# Fitting an antibody to a HicB-like antitoxin

How does an antibody grip a surface that mixes negative charge with nonpolar patches and exposed backbone? Carboxylates give up their water reluctantly, while nonpolar groups reward close packing. This site on a bacterial HicB-like antitoxin domain-containing protein presents both, along an acidic helix and the neighboring strand and loops.

Target sequence: MRYPIVVHKDSDSDYGVTVPDIPGCFSAGDTLDTAIENAIEAIECHVEGLLIDGEDIPQPGFAEVHHQNPDFEGGTWAIASVDLSKLSGKAKRINITVPERLLTKIDAKATELGENRSNFLVTAAMEYMSKSV

Starting antibody Fv: VH: EVQLQESGPSLVKPSQTLSLTCSVTGDLNFRIYLSWIRKFPGNKLEYMGYISSKGGTYYHPSLKSRISITRDTSKNQYYLQLNSVTTEDTATYYCARNTLYYWGQGTSVTVSS VL: DIVLTQSPATLSVTPGDSVSLSCRASQSIYNYLHWYQQKSHESPRLLIKYASERMSGIPSRFSGSGSGTDFTLSINSVETEDFGMYFCQQLKQINFTFGGGTKLEIK

Predicted complex (target, then binder):
């Protein structure tokens, strides 16, 4: 899943990061690069906590929508790519049956997005579940 | 289940350092952002800051010169240090995880001569 | 800092009454507001997240509403276990702030 993030520098501290689609999820870092890396980790921690608590996962919005929000003015924008298949470290290996032609399309799309099959499928399932409120 | 328990001294003298521990127990299959919050007499709550799962910290600007939040990942313990305390630091101190969804029981601290 | 003003400070009711608790923000916080309950000698308990989303296990008599600056926690038919303190908290800014609380007590 891809969450837009906005990075800003406090005049007397490290870089701060806001995740517009996950209210209350913040991070910081010494440099721009570490601030972005720490934001990915913060999102993963938040999502893992929500999953363990049985709560819904916030769906990422579009960065261009958030760019219009004046609260984020002057920040540096990035995209935090989160691999949901690697959350917690208690991943279960499962077997599923998928029609061969559909699996080919799945793998091609996952590759186009720079994802592995597992992350693509987990992300798609999470997105589908969020629609069914 | 993940449970949080604060511990430390109930009485601290002015100008000393307040040191508290938050112990995390239960199902630890996930990473934790650990926050500290305090509740003053009269029910005012103040957010103090957090430590991330990678050790990065955020401190409330009003406390930034006196506060330190640290951790020992091998013990699943998180620590609050507040330097140069005054009677205005008398409060109940809580730890909370991940966007404050779950809080510990709290530990009462009095700063008095 | 974003100031949250809760009213009333105390609300005295009889079990079975329906009540509304107010939280007002000094600026728009969209729906980035949590409601907590704290009973004597207990930790705060998250009731409502993001202004209106009830946490798992919270009775349906609790509901939240509002957006922007004005927020309401409603309790339909108060039960004896509902007496205690209620706080709101904003999530718009990293320096989270809380309301002063409303004490719900038996009349």
């Amino acid at each position: 899943m891809r969450y837009p993030i906005v990075v800003h520098k406090d005049s007397d501290s490290d870089y701060g990061v806001t995740v517009p689609d996950i209210p209350g999820c913040f991070s910081a870092g010494d440099t721009l690069d570490t601030a972005i890396e720490n934001a990915i980790e913060a999102i993963e921690c938040h999502v893992e906590g929500l999953l363990i608590d049985g709560e819904d996962i916030p769906q990422p919005g579009f960065a261009e929508v958030h760019h219009q929000n004046p609260d984020f003015e002057g920040g540096t924008w990035a995209i935090a790519s989160v691999d949901l298949s690697k959350l917690s470290g208690k991943a279960k290996r499962i077997n599923i049956t998928v029609p061969e032609r559909l699996l080919t399309k799945i793998d091609a799309k996952a590759t186009e997005l720079g994802e592995n099959r597992s992350n693509f499928l987990v992300t798609a399932a999470m997105e589908y579940m969020s629609k069914s409120v | 289940e993940v449970q949080l328990q604060e511990s430390g001294p109930s009485l601290v003298k002015p100008s000393q350092t307040l040191s508290l521990t938050c112990s995390v127990t239960g199902d630890l299959n996930f990473r934790i952002y650990l926050s500290w919050i305090r509740k003053f007499p009269g029910n005012k709550l103040e957010y103090m800051g957090y430590i991330s799962s990678k050790g990065g910290t955020y401190y409330h600007p009003s406390l930034k010169s006196r506060i330190s939040i640290t951790r020992d990942t091998s013990k699943n313990q998180y620590y609050l240090q507040l330097n140069s305390v005054t009677t205005e630091d008398t409060a109940t101190y809580y730890c909370a995880r991940n966007t404050l969804y779950y809080w510990g029981q709290g530990t009462s601290v009095t700063v008095s001569s | 800092d974003i100031v949250l003003t809760q009213s009333p400070a105390t609300l005295s009711v009889t079990p079975g009454d329906s009540v509304s608790l107010s939280c007002r923000a000094s600026q728009s916080i969209y729906n980035y507001l949590h409601w907590y309950q704290q009973k004597s000698h207990e930790s705060p308990r998250l009731l409502i997240k993001y202004a209106s989303e009830r946490m798992s296990g919270i009775p349906s008599r609790f509901s939240g509403s509002g957006s922007g600056t004005d927020f309401t926690l409603s309790i339909n038919s108060v039960e004896t276990e509902d007496f205690g303190m209620y706080f709101c908290q904003q999530l718009k800014q990293i320096n989270f702030t809380f309301g002063g609380g409303t004490k719900l007590e038996i009349k």

All structures and binding effects here come from calculation rather than experiment. The prefixes H: and L: mark the antibody's heavy and light chains, and unprefixed residues belong to the target. Numbering is sequential along each chain. Each step mutates the template, the best design so far, and is compared with it.

## Step 1: R to S at position H:31, Y to I at H:101, S to K at L:56

These mutations are predicted to diminish binding, and the starting design remains the template. There, H:R31 in CDR-H1 forms salt bridges with helix residues E44 and E48, H:Y101 packs against L50, and L:S56 hydrogen-bonds to E55. The variant has no reliable pose, so lost charge pairing is only one possible cause.

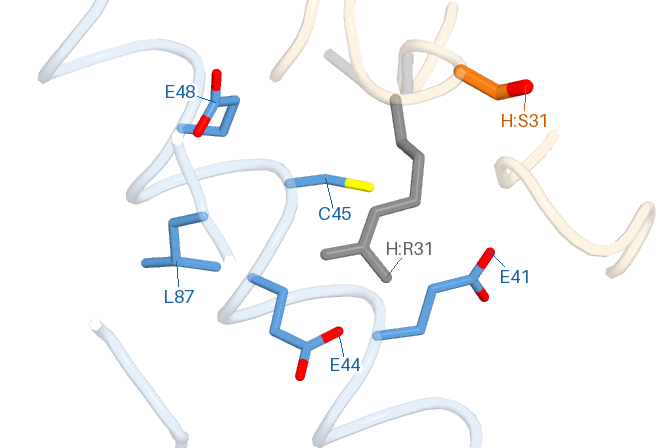
R to S at H:31 near target E44 and E48, with the old side chain gray, the new one orange and target residues blue. Here and below, any dashes link polar atoms that lie close in one sampled model; the text counts only contacts that most of the models share.

## Step 2: R to Y at position H:31, L to I at L:91

This pair is expected to reduce affinity and is dropped. Tyrosine offers bulk but no positive charge for E44 and E48, while isoleucine reshapes the CDR-L3 side chain resting on G24. The pose is too uncertain to reveal new contacts.

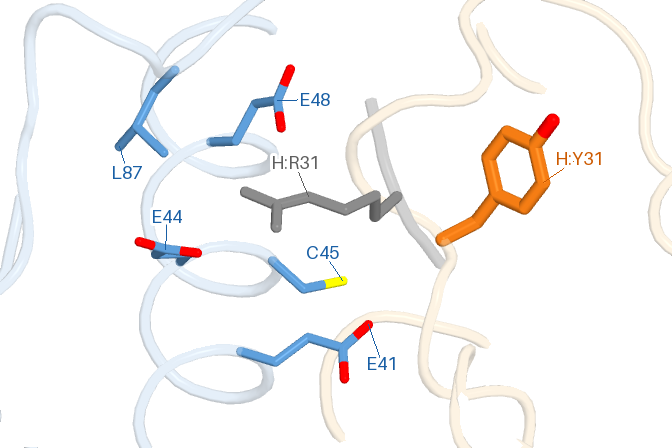
R to Y at H:31, with target E44, C45 and E48.

## Step 3: F to V at position H:30, Y to W at H:101

Predicted binding is about the same, so the template stays. H:F30 covers E48, G49 and I52, whereas the smaller valine reaches only I52. Tryptophan in CDR-H3 keeps the L50 contact and adds H46. The changes may offset each other, or both may be tolerated.

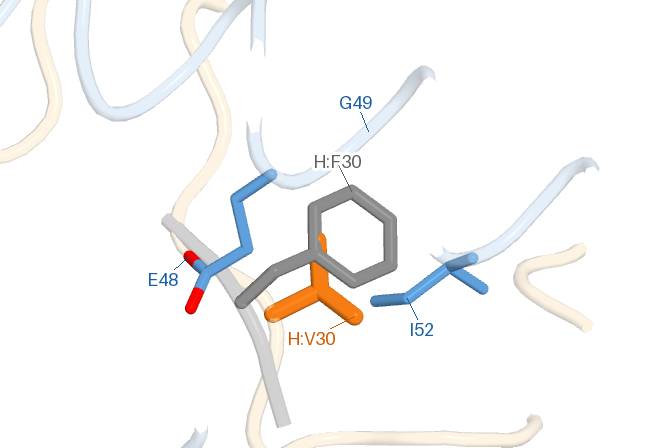
F to V at H:30, with target E48, G49 and I52.

## Step 4: R to K at position H:31, Y to L at H:33

The modelled interaction holds steady, and neither mutation is kept. Lysine preserves the E44 salt bridge, though it merely packs against E48. Leucine gives up tyrosine's hydrogen bond to E41 and contact with C45 but still meets A42. Retaining a cation at H:31 may be what matters.

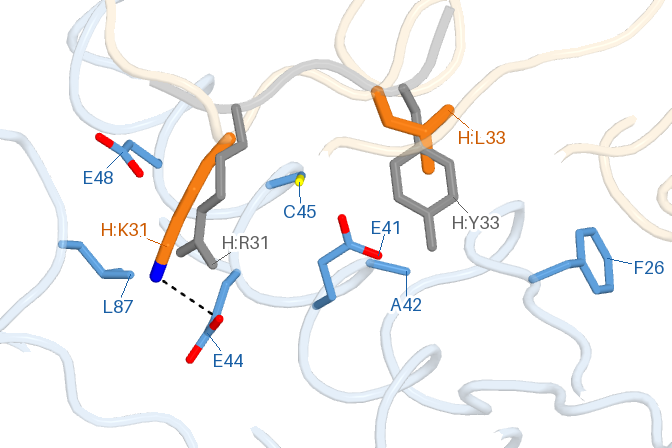
R to K at H:31 and Y to L at H:33, with target E41, A42, E44 and E48.

## Step 5: N to Y at position H:29, F to M at L:96

The pair is computed to be neutral and is set aside. H:N29 lies against K90, while tyrosine only grazes A91. Methionine loses phenylalanine's contact with G24 but keeps F26, suggesting that a nonaromatic group can cover this strand residue.

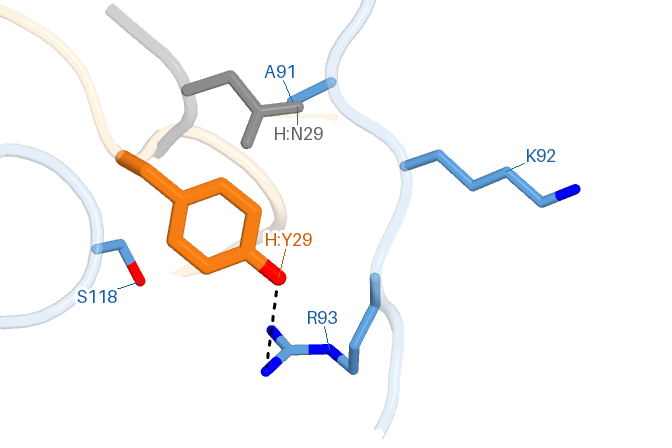
N to Y at H:29 near target A91, with the old binder laid onto the new pose.

## Step 6: R to Q at position H:31, L to S at L:91

The modelled interaction gets much weaker, and the template stands. Glutamine can hydrogen-bond but cannot balance the charge of E44 and E48, and serine removes most of the nonpolar cover over G24. Either could contribute, and no dependable pose emerges to distinguish them.

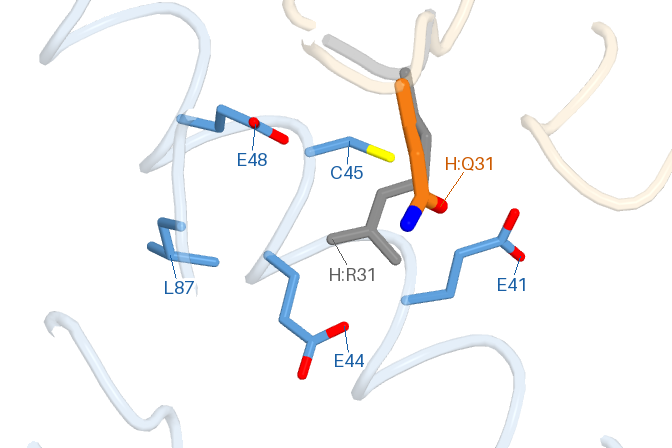
R to Q at H:31, with target E44, C45 and E48.

## Step 7: Y to H at position H:50, Y to T at L:30

Expected affinity hardly moves, so the template is unchanged. H:Y50 in CDR-H2 only brushes the F26–A28 strand here, and histidine makes no lasting contact. In CDR-L1, threonine's hydroxyl takes over tyrosine's hydrogen bond to D71.

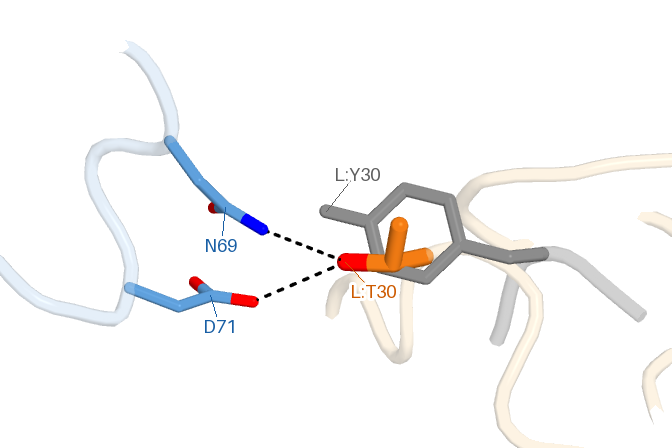
Y to T at L:30, with target N69 and D71.

## Step 8: S to L at position H:52, I to Q at L:94

These mutations are predicted to boost binding greatly, and they form the new template. H:S52 scarcely reaches E41, but leucine packs against N38, E41 and A42, plausibly filling unused space along the helix. L:Q94 rests on F26 as isoleucine did. Elsewhere, H:Y33 gains a hydrogen bond to the F26 backbone, and framework residue H:K64 pairs with D14. The contacts point toward leucine, although its effect is not isolated.

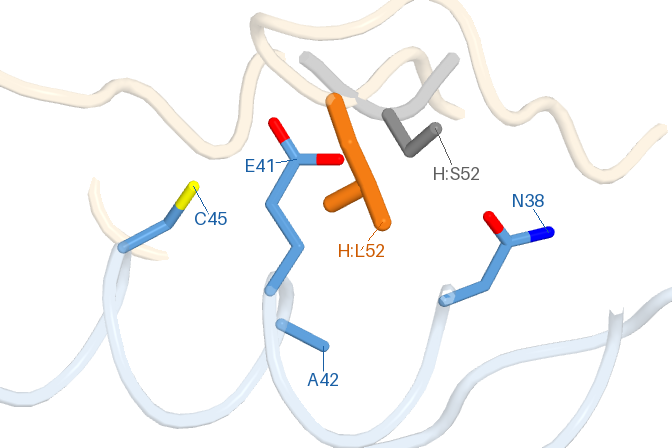
S to L at H:52, with target N38, E41 and A42.

## Step 9: N to T at position H:98, Y to F at L:32

Predicted binding stays level, and neither mutation carries forward. Threonine extends the CDR-H3 contact from G49 to H46 and L50, without evident benefit. Phenylalanine sits on P23 as tyrosine does, so the hydroxyl appears dispensable.

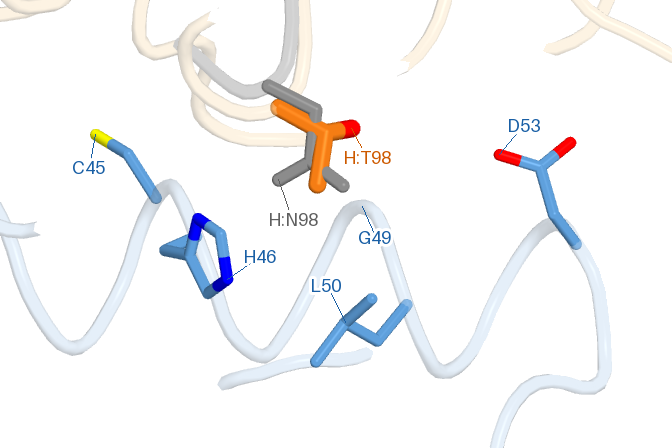
N to T at H:98, with target H46, G49 and L50.

## Step 10: G to I at position H:56, F to W at L:96

This combination is computed to be unfavorable and is discarded. Isoleucine packs against N38 and E41, where glycine only skims N38. However, H:L52 loses N38 and H:S53 loses its backbone hydrogen bond to E41, which suggests crowding. Tryptophan keeps phenylalanine's partners, G24 and F26, so its role is unclear.

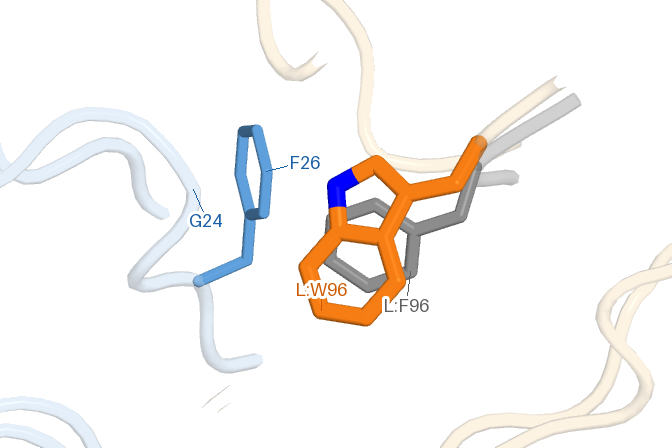
F to W at L:96, with target G24 and F26.

## Step 11: Y to G at position H:101, L to T at L:91

These mutations are expected to reduce affinity sharply, leaving the template in place. Glycine abandons tyrosine's packing against H46 and L50. L:L91 covers P23 and G24 and makes a backbone hydrogen bond with G24, whereas threonine barely reaches G24 and F26. Uncovering both patches probably explains the cost.

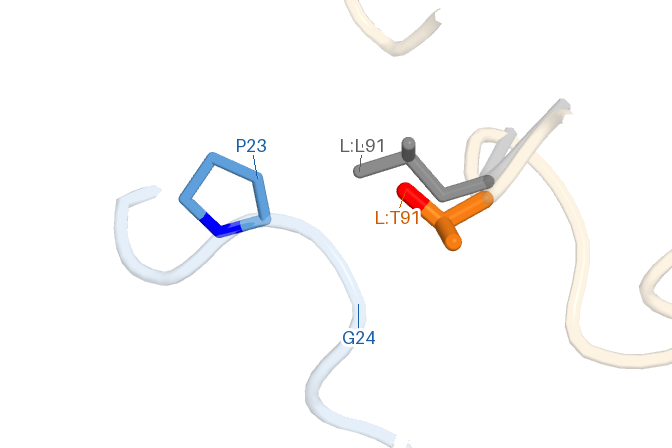
L to T at L:91, with target P23 and G24.

## Step 12: Y to H at position H:50, L to S at H:52, N to S at H:98

Binding is predicted to diminish greatly, and the variant is dropped. In this template, H:Y50 hydrogen-bonds to the backbone of F26 and A28, which the shorter histidine fails to reach. H:S52 loses leucine's hold on the helix, and H:S98 trades packing on G49 for glancing contacts. The result fits an important role for H:L52, without proving it.

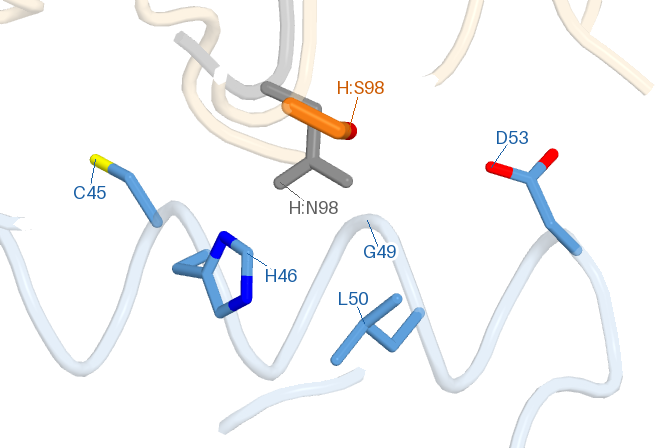
N to S at H:98, with target H46, G49 and D53.

## Step 13: L to T at position H:28, T to N at H:99

The modelled interaction gets stronger, and this variant becomes the template. Neither residue at H:28 makes steady contact. H:T99 barely meets G24 and H46, but asparagine's amide reaches farther, hydrogen-bonding to the side chain and backbone of H46 and packing against L50. That makes H:N99 the likelier contributor, even as H:Y33 loses its contacts with F26 and A42.

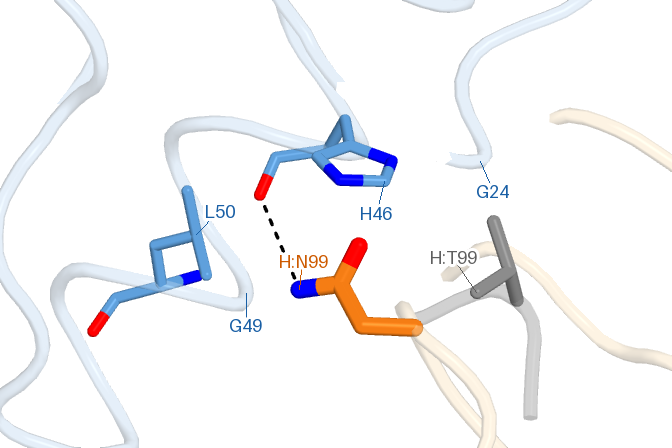
T to N at H:99, with target H46 and L50.

## Step 14: Y to L at position H:33, Y to R at H:101, L to F at L:91

Together these are expected to enhance affinity, and all are carried into the template. H:Y101 packs against L50, D53 and E55, whereas arginine forms salt bridges with D53 and E55, although H:R97 loses its own to D53. H:L33 preserves the C45 contact. L:F91 still covers P23 and G24, without the backbone hydrogen bond. Better charge matching is a plausible explanation, but the credit cannot be divided.

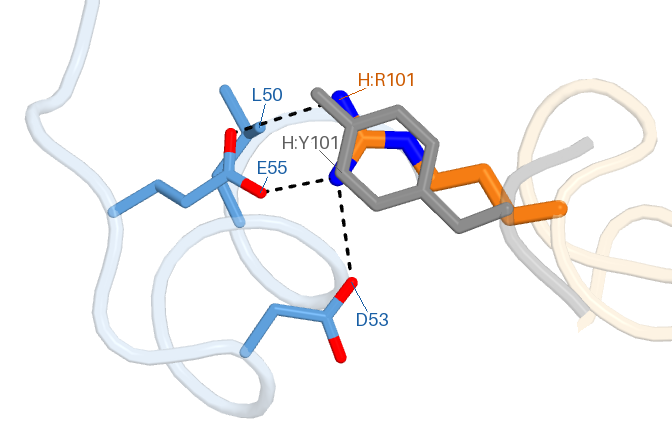
Y to R at H:101, with target L50, D53 and E55.

## Step 15: K to D at position H:54, F to Q at L:91

This pair is computed to be unfavorable, so the template holds. Aspartate keeps lysine's packing and backbone hydrogen bond with E41 but brings a like charge close, probably causing repulsion. Glutamine retains G24 and loses P23. The H:R101 salt bridge with D53 also disappears, while that of H:R97 returns.

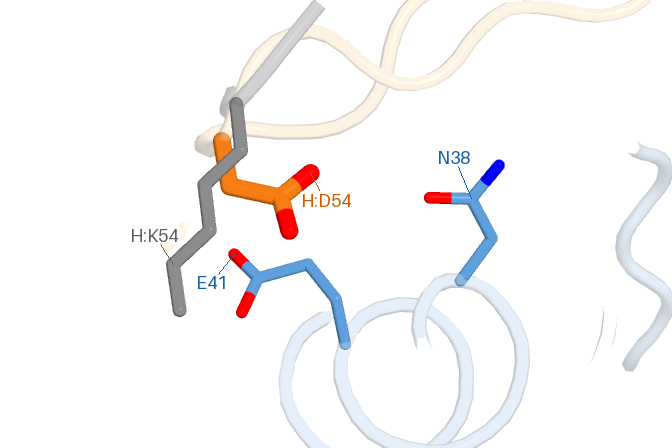
K to D at H:54, with target N38 and E41.

## Step 16: Y to H at position H:50, K to Y at H:54

Binding is predicted to diminish, and neither mutation is kept. Histidine again forfeits tyrosine's hydrogen bond to the F26 backbone. H:Y54 still packs against E41, but the backbone hydrogen bonds from H:53 and H:54 to that glutamate vanish. CDR-H2 seems less well seated.

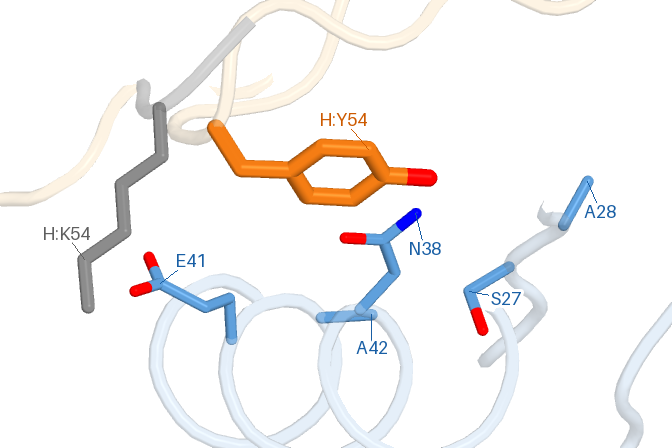
K to Y at H:54, with target N38, E41 and A42.

## Step 17: Y to L at position L:30, F to R at L:91

The modelled interaction gets weaker, and the template is retained. Leucine cannot reproduce tyrosine's hydrogen bonds to N69 and D71 and loses steady contact. Arginine only grazes G24 and F26, giving up phenylalanine's packing on P23 and G24. That uncharged patch probably offers a cation little.

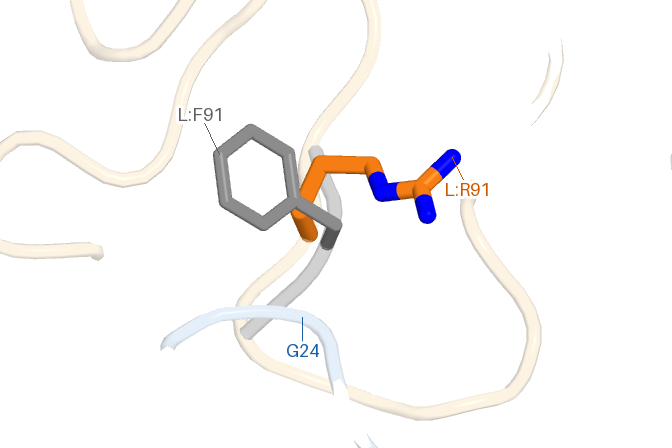
F to R at L:91 near target G24, with the old binder laid onto the new pose.

## The resulting design

The best design is the template from step 14, which combines the mutations of steps 8, 13 and 14. It is predicted to bind far more strongly than the start, with a confidently modelled interface.

Final antibody Fv: VH: EVQLQESGPSLVKPSQTLSLTCSVTGDTNFRILLSWIRKFPGNKLEYMGYILSKGGTYYHPSLKSRISITRDTSKNQYYLQLNSVTTEDTATYYCARNNLRYWGQGTSVTVSS VL: DIVLTQSPATLSVTPGDSVSLSCRASQSIYNYLHWYQQKSHESPRLLIKYASERMSGIPSRFSGSGSGTDFTLSINSVETEDFGMYFCQQFKQQNFTFGGGTKLEIK

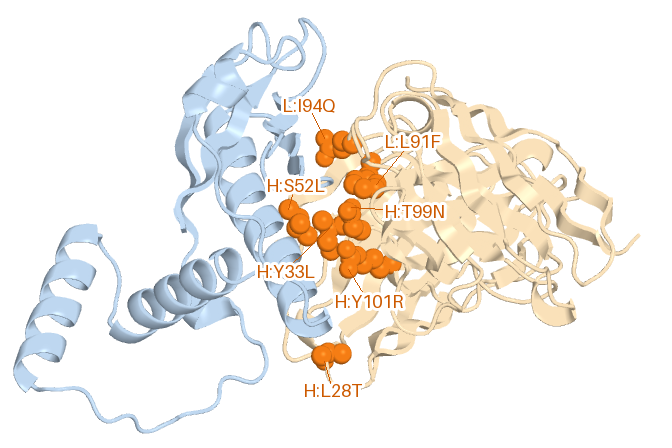
The whole final complex, with the target pale blue, the binder pale orange and side chains that differ from the start as orange spheres.

## What this target wants from a binder

Because every step combines mutations, preferences at single positions remain inferences. The predictions favor cations facing the acidic groups: arginine, or perhaps lysine, at H:31 for E44 and E48, and arginine at H:101 for D53 and E55. H:K64, L:K49 and L:K92 add pairing with D14, E55 and D71, respectively.

They also favor nonpolar packing, with leucine at H:52 against N38, E41 and A42, and phenylalanine or leucine at L:91 over P23 and G24. Hydrogen-bonding groups suit H:50, where tyrosine reaches the F26 backbone, and L:30, where a hydroxyl meets D71. Asparagine suits H:99 beside H46, although the final model shows only packing there.

The predictions argue against removing the charge at H:31, shrinking H:52 or H:101, and placing polar or charged side chains at L:91. They also discourage an acid at H:54 beside E41, and added bulk at H:54 or H:56 that may unsettle CDR-H2 on the helix.